# A minibinder at the sheet edge of a Roadblock/LAMTOR2 domain

The starting design is a 65-residue minibinder that lays its first strand along a strand of the target, a Roadblock/LAMTOR2 domain-containing protein from Capnocytophaga.

Target sequence: MDTNLFETYVKAMHQEVPGFISITVVSTNDGNTIAYEAASNVDNRLSSAFQVEILRQATKALGYVEGLNDKNIERIEIALKEQLHVLFSSKNRQFLVHLILDGTKYNIAITKMLHEKFFKAVEDSYVPSAEEQQTVRRRLFF

Starting design: MEIKIIIVAIDDDEEIKIIIIVPADEITLEQVARLISRGFYKIEKSGKPNEYVAIVNLDDEEEEQ

The two are predicted to dock like this:
């Protein structure tokens, strides 16, 4: 795993995202924190168990919608009183990104655009082999 | 006051949104996870294309079983 890509990503998000408070990148395979960046010294990391549980329940909610061919969560936005929490799921389902933003300063459209821009290098570098792609889809999916 | 949770999924290159409305004004992210695990009372179309509203069950009727 090339941690330089993730360090570049979290630092770019810190520098550019309006209202940035913190960002955590977690590996879905083992629950380990891969990268963390925060605007202050306060540790805001949520345990990977809660992040995975939120994704699991969101997937169940999506199951109530009829006619869907593919039930892939792209992101979950949770607007709390003073903070916006955004959980991004990577395209290959190997990574989950937890972003915390100031509730009075955020812009979700800009945040989504910057995430896609800065996370592209990670997405391009972690294209699993055909064997791994089949295994990951069966284990994470759905 | 209300808290909104917006789940965004992609189906055939189109965004699908499910909006979960919680009638509370302050909860933690851990409480959000536990709350949505109780399931949903009702899911219905919002009136906008590809958008749905889910109402979370906050009732303690489970005590009566």
């Amino acid at each position: 795993m090339d941690t330089n890509l993730f360090e570049t990503y979290v630092k770019a998000m810190h520098q550019e995202v309006p209202g940035f408070i913190s960002i955590t990148v977690v590996s879905t395979n083992d629950g380990n924190t891969i990268a963390y960046e925060a605007a202050s010294n306060v540790d805001n990391r949520l345990s990977s168990a809660f992040q995975v549980e939120i994704l699991r329940q969101a997937t169940k909610a999506l199951g109530y919608v009829e006619g869907l061919n593919d039930k892939n969560i792209e992101r979950i936005e949770i607007a709390l009183k003073e903070q916006l929490h955004v959980l991004f799921s990577s395209k290959n389902r190997q990574f989950l990104v937890h972003l915390i933003l100031d509730g009075t300063k955020y812009n979700i459209a800009i945040t989504k655009m910057l995430h896609e821009k800065f996370f592209k290098a990670v997405e391009d570098s972690y294209v699993p082999s055909a064997e791994e792609q089949q295994t990951v889809r069966r284990r994470l999916f759905f | 006051m209300e808290i909104k949770i917006i789940i965004v999924a992609i189906d055939d290159d189109e965004e699908i949104k499910i909006i979960i409305i919680v009638p509370a004004d302050e909860i933690t992210l851990e409480q959000v996870a536990r709350l949505i695990s109780r399931g949903f009372y009702k899911i219905e179309k919002s009136g906008k294309p590809n958008e749905y509203v889910a109402i979370v069950n906050l009732d303690d009727e489970e005590e009566e079983q």

All complexes described here are computed models, so every outcome is a prediction rather than a measurement.

Binder residues Lys4, Ile6, Val8 and Ile10 form backbone hydrogen bonds along the target segment from Asn72 to Ala79. Between them, Ile5, Ile7 and Ala9 face hydrophobic target side chains. The binder's helix rests against target Phe50, Ile54, Gln57, Ala61 and Ile78, while its second strand reaches target Val65 and Leu68.

## The end of the first strand

The first design changes binder alanine 9 to histidine, and it underperforms the starting sequence in silico by a wide margin. The alanine methyl group sits against target Leu62, whereas with histidine the binder cannot be placed reliably. A larger, polar ring probably does not fit this hydrophobic spot.

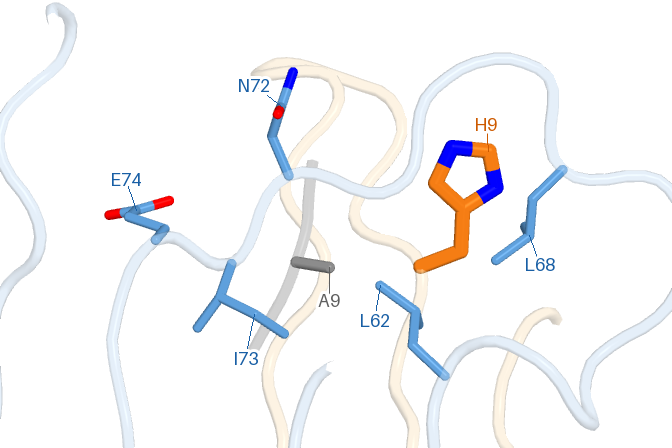
Alanine 9 (gray) to histidine (orange), overlaid on the earlier pose, with target Leu62, Leu68 and Ile73 in blue. Throughout, dashed lines are the polar contacts of just the one model drawn; the text follows the consensus of the predictions, so the two can differ.

Changing binder aspartate 11 to tyrosine gives a design that underperforms in silico. Aspartate touches target Leu68 and Asn69 and hydrogen-bonds to the backbone of Asn69 and Asp70. Tyrosine lies against Leu68 and Lys71 without those bonds, suggesting that ring packing is a poor substitute for polar contacts with this loop.

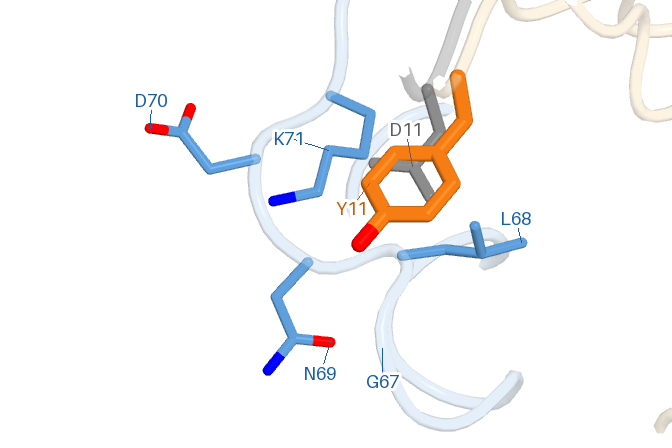
Aspartate 11 to tyrosine, beside the target loop from Gly67 to Lys71.

With binder isoleucine 10 changed to methionine, the design outperforms the starting sequence in silico. Both residues make a backbone hydrogen bond with target Asn72 and rest on Glu74, so the contacts leave the gain unexplained. Nearby, binder Asp11 loses contact with target Leu68. This design becomes the parent sequence, on which further changes are made.

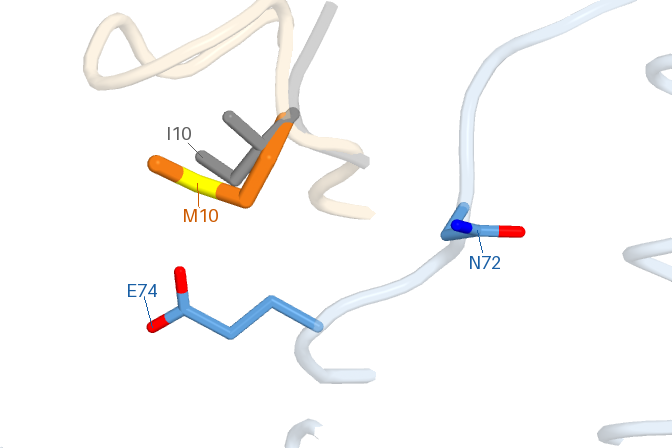
Isoleucine 10 to methionine, with target Asn72 and Glu74.

## The Lys81 loop and the paired strands

The change of binder aspartate for glutamate, glutamate 26 to aspartate, leaves the design about level with the parent sequence. Glutamate, in the loop before the helix, only grazes target Lys81, while aspartate settles against it. The charge is the same, the closer contact brings no clear benefit, and Glu26 stays.

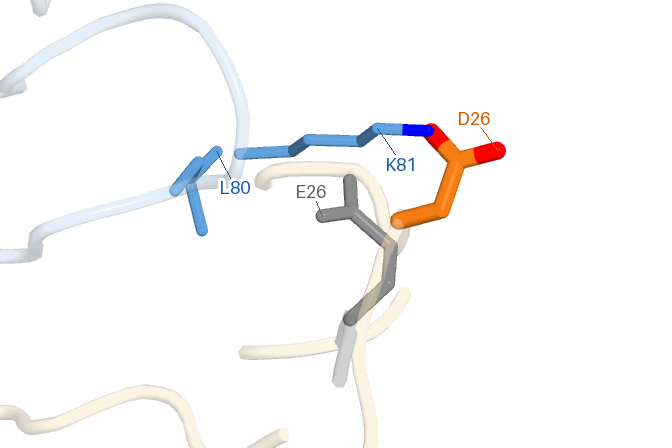
Glutamate 26 to aspartate, near target Leu80 and Lys81.

Changing binder valine 8 to tryptophan makes little difference in silico. The backbone bonds to target Glu74 and Arg75 persist, as does packing on Arg75, and tryptophan adds packing and a hydrogen bond with Glu77. Elsewhere, binder Phe40 gains contact with target Leu62, but binder Glu15 loses its salt bridge to Arg75. These effects may cancel, and the change is not kept.

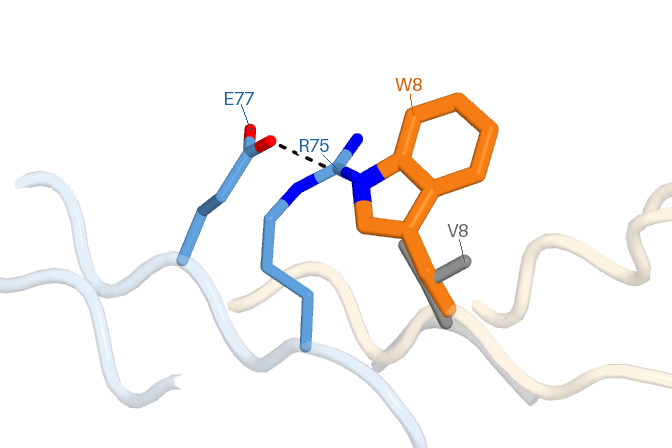
Valine 8 to tryptophan, with target Arg75 and Glu77.

At the same position, valine 8 to isoleucine roughly matches the parent sequence. Isoleucine preserves the strand pairing and extends its packing from target Arg75 to Glu77. Covering more of these charged side chains appears to earn little, so valine remains.

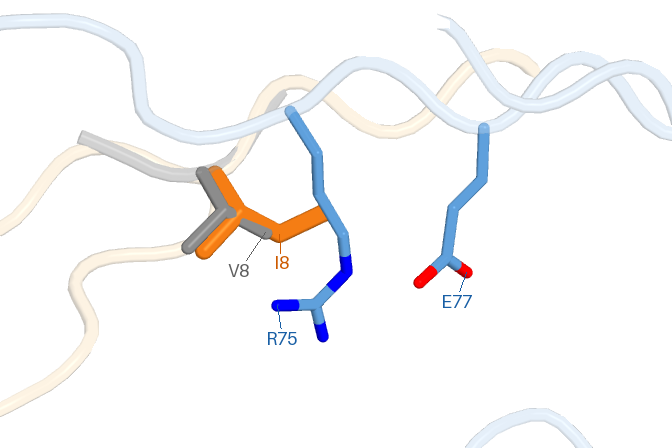
Valine 8 to isoleucine, with target Arg75 and Glu77.

The next design changes binder isoleucine 6 to alanine and performs much like the parent sequence. Either residue makes the backbone hydrogen bond with target Glu77, which suggests that a large hydrophobic side chain is dispensable here. Alanine is not carried forward.

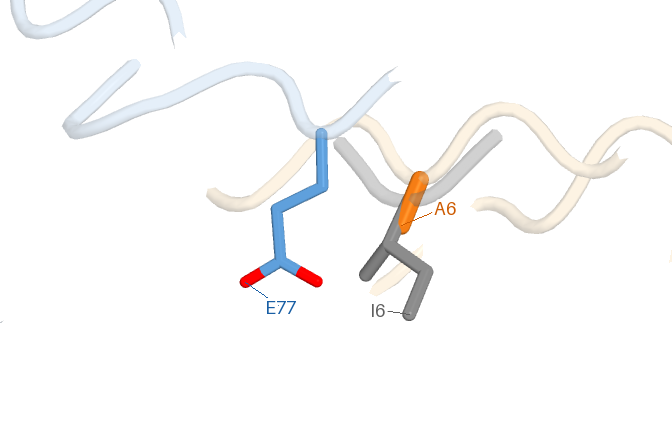
Isoleucine 6 to alanine, opposite target Glu77.

## The helix and the loop before it

In the binder's helix, glutamate 30 to glutamine is essentially neutral in silico. The two side chains have similar shapes and both lie against target Phe50, so this contact seems not to depend on charge. Glu30 is retained.

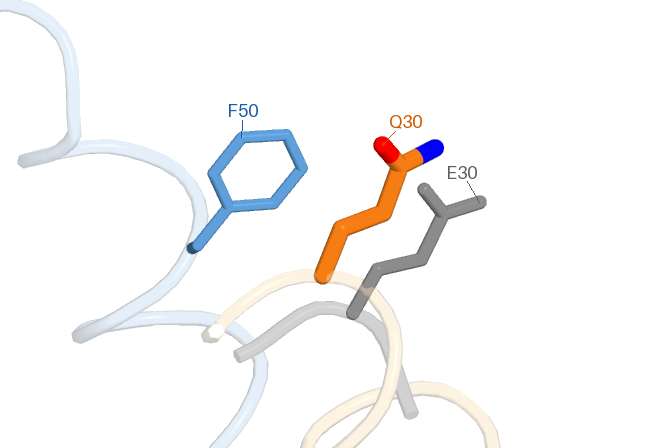
Glutamate 30 to glutamine, with target Phe50.

When binder leucine 29 changes to valine, the design is on a par with the parent sequence. Leucine touches target Ile54 and His85 in the parent, and valine keeps His85 but trades Ile54 for Leu46. Binder Glu26 gains a salt bridge to target Lys81, and binder Glu30 and Arg34 meet target Leu46 and Phe50, respectively. The rearrangement yields no net advantage, and valine is set aside.

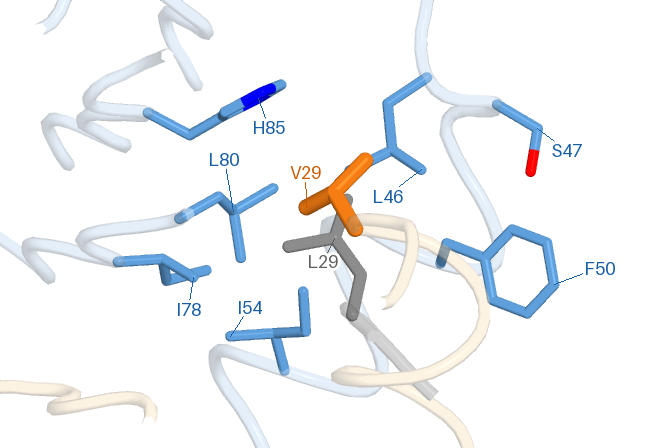
Leucine 29 to valine, among target Leu46, Phe50, Ile54 and His85.

A design changing binder glutamate 26 to arginine underperforms in silico. Glutamate's light touch on target Lys81 gives way to no lasting contact at all. A plausible cause is repulsion between the new positive charge and that lysine.

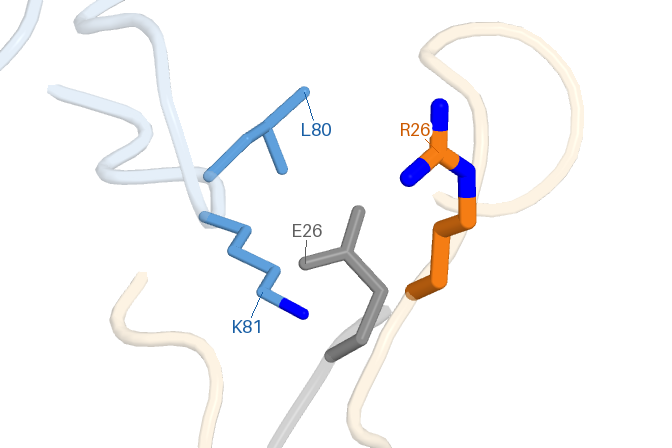
Glutamate 26 to arginine, near target Leu80 and Lys81.

Changing binder glutamate 26 to asparagine leaves performance about where it was. The neutral amide brushes target Lys81 just as glutamate does, and it is not adopted. Taken together, the variants suggest that this position accepts a negative or neutral residue more readily than a positive one.

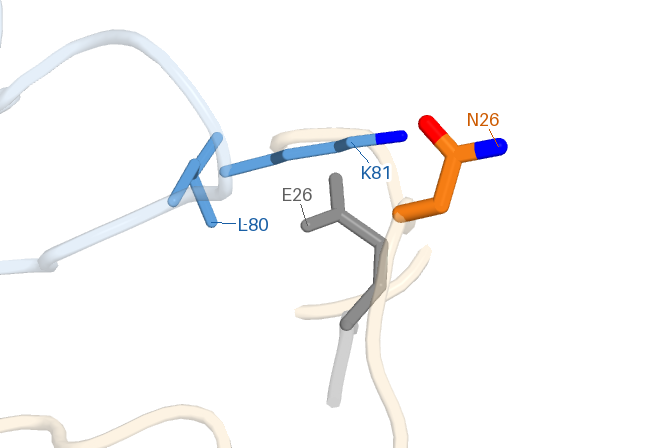
Glutamate 26 to asparagine, near target Leu80 and Lys81.

## The binder's strands and the Lys71 loop

With binder aspartate 11 changed to tryptophan, the design underperforms severely in silico. In the current parent sequence, aspartate lies against target Lys71 and forms a salt bridge with it. Tryptophan contacts Leu68 instead. The lost charge probably contributes, and the bulky ring may also be hard to accommodate.

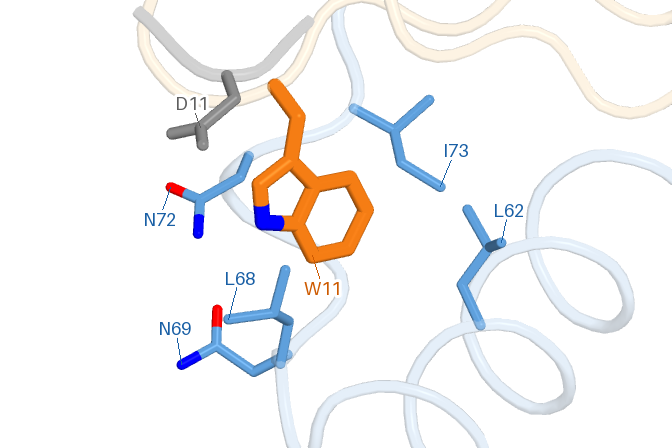
Aspartate 11 to tryptophan, with the old binder overlaid on the new pose, near target Leu62, Leu68 and Asn69.

On the binder's second strand, isoleucine 16 to leucine produces no clear shift. Both isomers pack against target Leu68, so this hydrophobic contact appears tolerant of where the side chain branches. The parent sequence keeps Ile16.

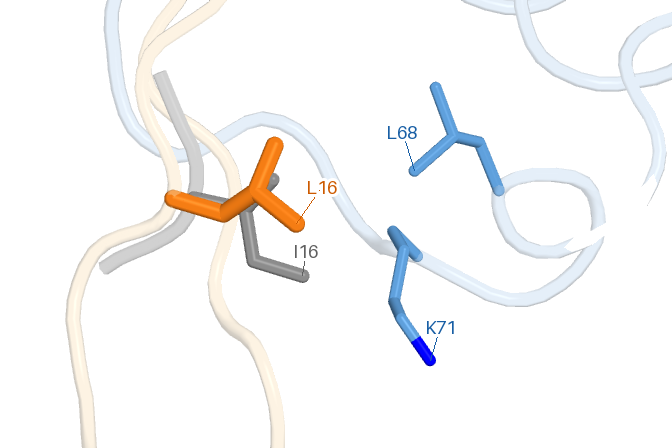
Isoleucine 16 to leucine, with target Leu68 and Lys71.

Changing binder isoleucine 5 to tyrosine yields a design that greatly underperforms in silico. Isoleucine meets target Ile78 on the hydrophobic face of the paired strands. The tyrosine design has no dependable bound arrangement, perhaps because the long ring and its hydroxyl cannot fit there.

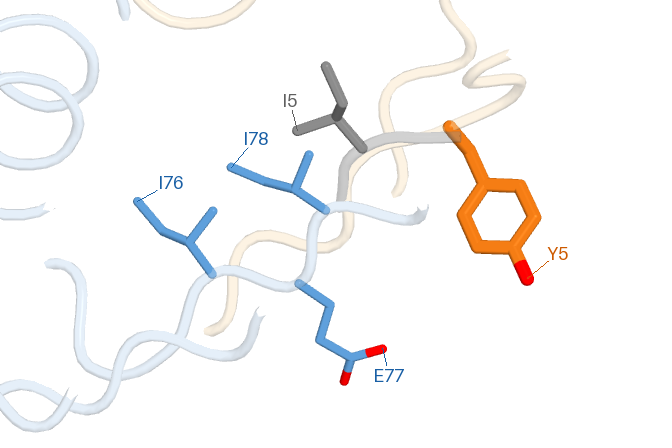
Isoleucine 5 to tyrosine, with target Ile76, Glu77 and Ile78.

The design changing binder aspartate 11 to asparagine underperforms the parent sequence in silico. Asparagine touches target Leu68 and hydrogen-bonds to the Asn69 backbone, but the Lys71 salt bridge is gone. New packing of binder Ile18 on target Val65 and a salt bridge from binder Glu26 to target Lys81 do not compensate. Because asparagine is nearly the size of aspartate, the result points to the negative charge, which tyrosine and tryptophan also lack.

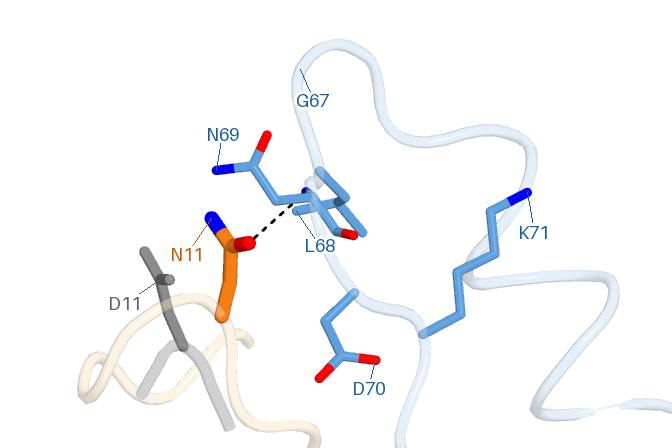
Aspartate 11 to asparagine, beside target Leu68, Asn69 and Lys71.

Near the binder's amino terminus, isoleucine 3 to leucine underperforms in silico. Both residues only skim target Ala79, so the local contacts offer no explanation. At the strand's other end, binder Asp11 gives up its salt bridge with target Lys71 for contacts with Leu68 and the backbone of Asn69 and Asp70. That distant shift may matter, although the link is uncertain.

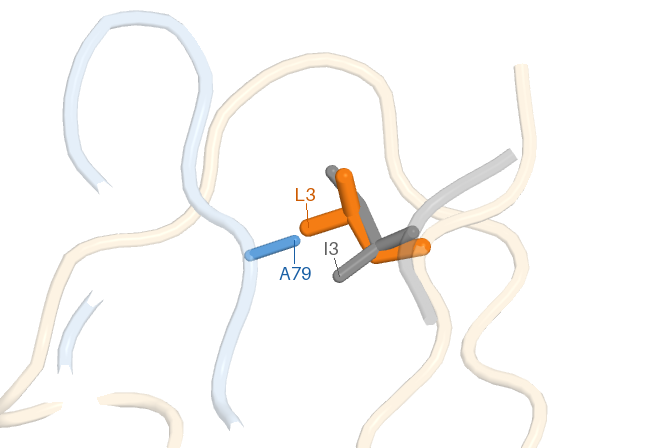
Isoleucine 3 to leucine, near target Ala79.

## Around target Glu77 and Ile78

Changing binder leucine 29 to methionine gives a design that outperforms the parent sequence in silico. Methionine keeps the contacts with target Ile54 and His85 and adds Gln51 and Ile78. Its longer, flexible side chain probably fills the space between the target's helix and sheet better than branched leucine or valine. Met29 joins Met10 in the parent sequence.

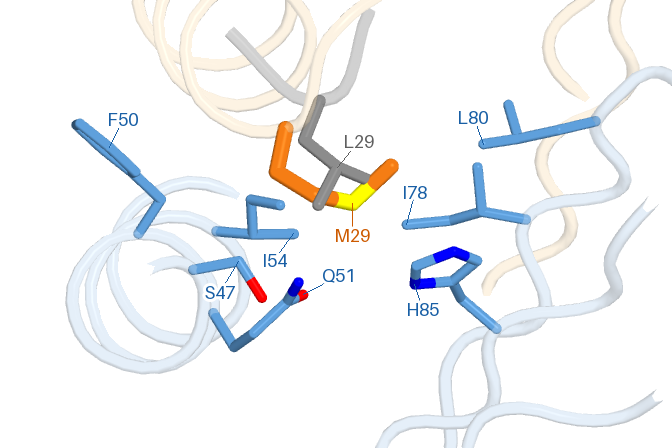
Leucine 29 to methionine, among target Gln51, Ile54, Ile78 and His85.

With binder isoleucine 6 changed to threonine, the design outperforms this new parent sequence in silico. The backbone bond to target Glu77 is unchanged, while contact with target Gln57 passes from binder Ser37 to Ala33. Neither observation clearly explains the gain. Threonine may suit the site because it is both polar and strand-favoring, a combination that isoleucine and alanine lack. The change is kept.

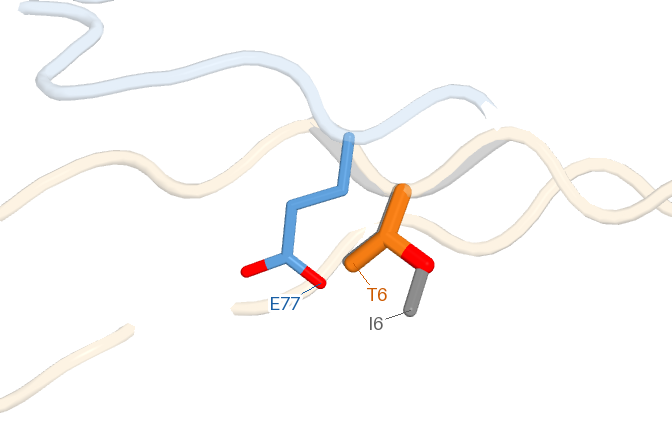
Isoleucine 6 to threonine, opposite target Glu77.

## The whole interface

The best design combines isoleucine 6 to threonine, isoleucine 10 to methionine and leucine 29 to methionine. It far outperforms the starting design in silico, and its interface is predicted with confidence.

Final design: MEIKITIVAMDDDEEIKIIIIVPADEITMEQVARLISRGFYKIEKSGKPNEYVAIVNLDDEEEEQ

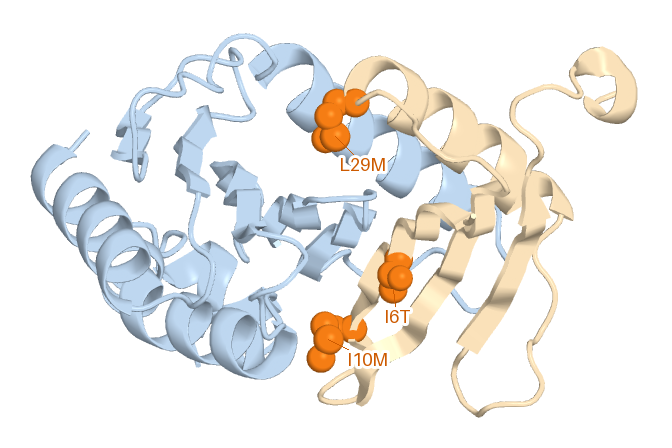
The final complex, with the target pale blue, the binder pale orange, and binder Thr6, Met10 and Met29 as orange spheres.

The predictions favor a binder that extends the target's sheet through backbone bonds at binder positions 4, 6, 8 and 10. Threonine is preferred at 6 and methionine at 10, while extra bulk at 8 adds little. On the strand's other face, binder Ile5 and Ile7 supply aliphatic packing against target Ile73, Ile76 and Ile78.

In the helix, the models favor a long, flexible hydrophobic residue at 29, which in the final complex rests on target Ile78 and His85. Binder Val32, Ala33, Ile36 and Phe40 cover the adjoining target helix, although these positions, like 7, are untested. At position 11, aspartate within reach of target Lys71 does better than every replacement tried.

The predictions disfavor large rings at binder positions 5, 9 and 11, loss of the negative charge at 11, arginine at 26 and, for less evident reasons, leucine at 3. Conservative changes at 16, 26 and 30 are expected to be tolerated.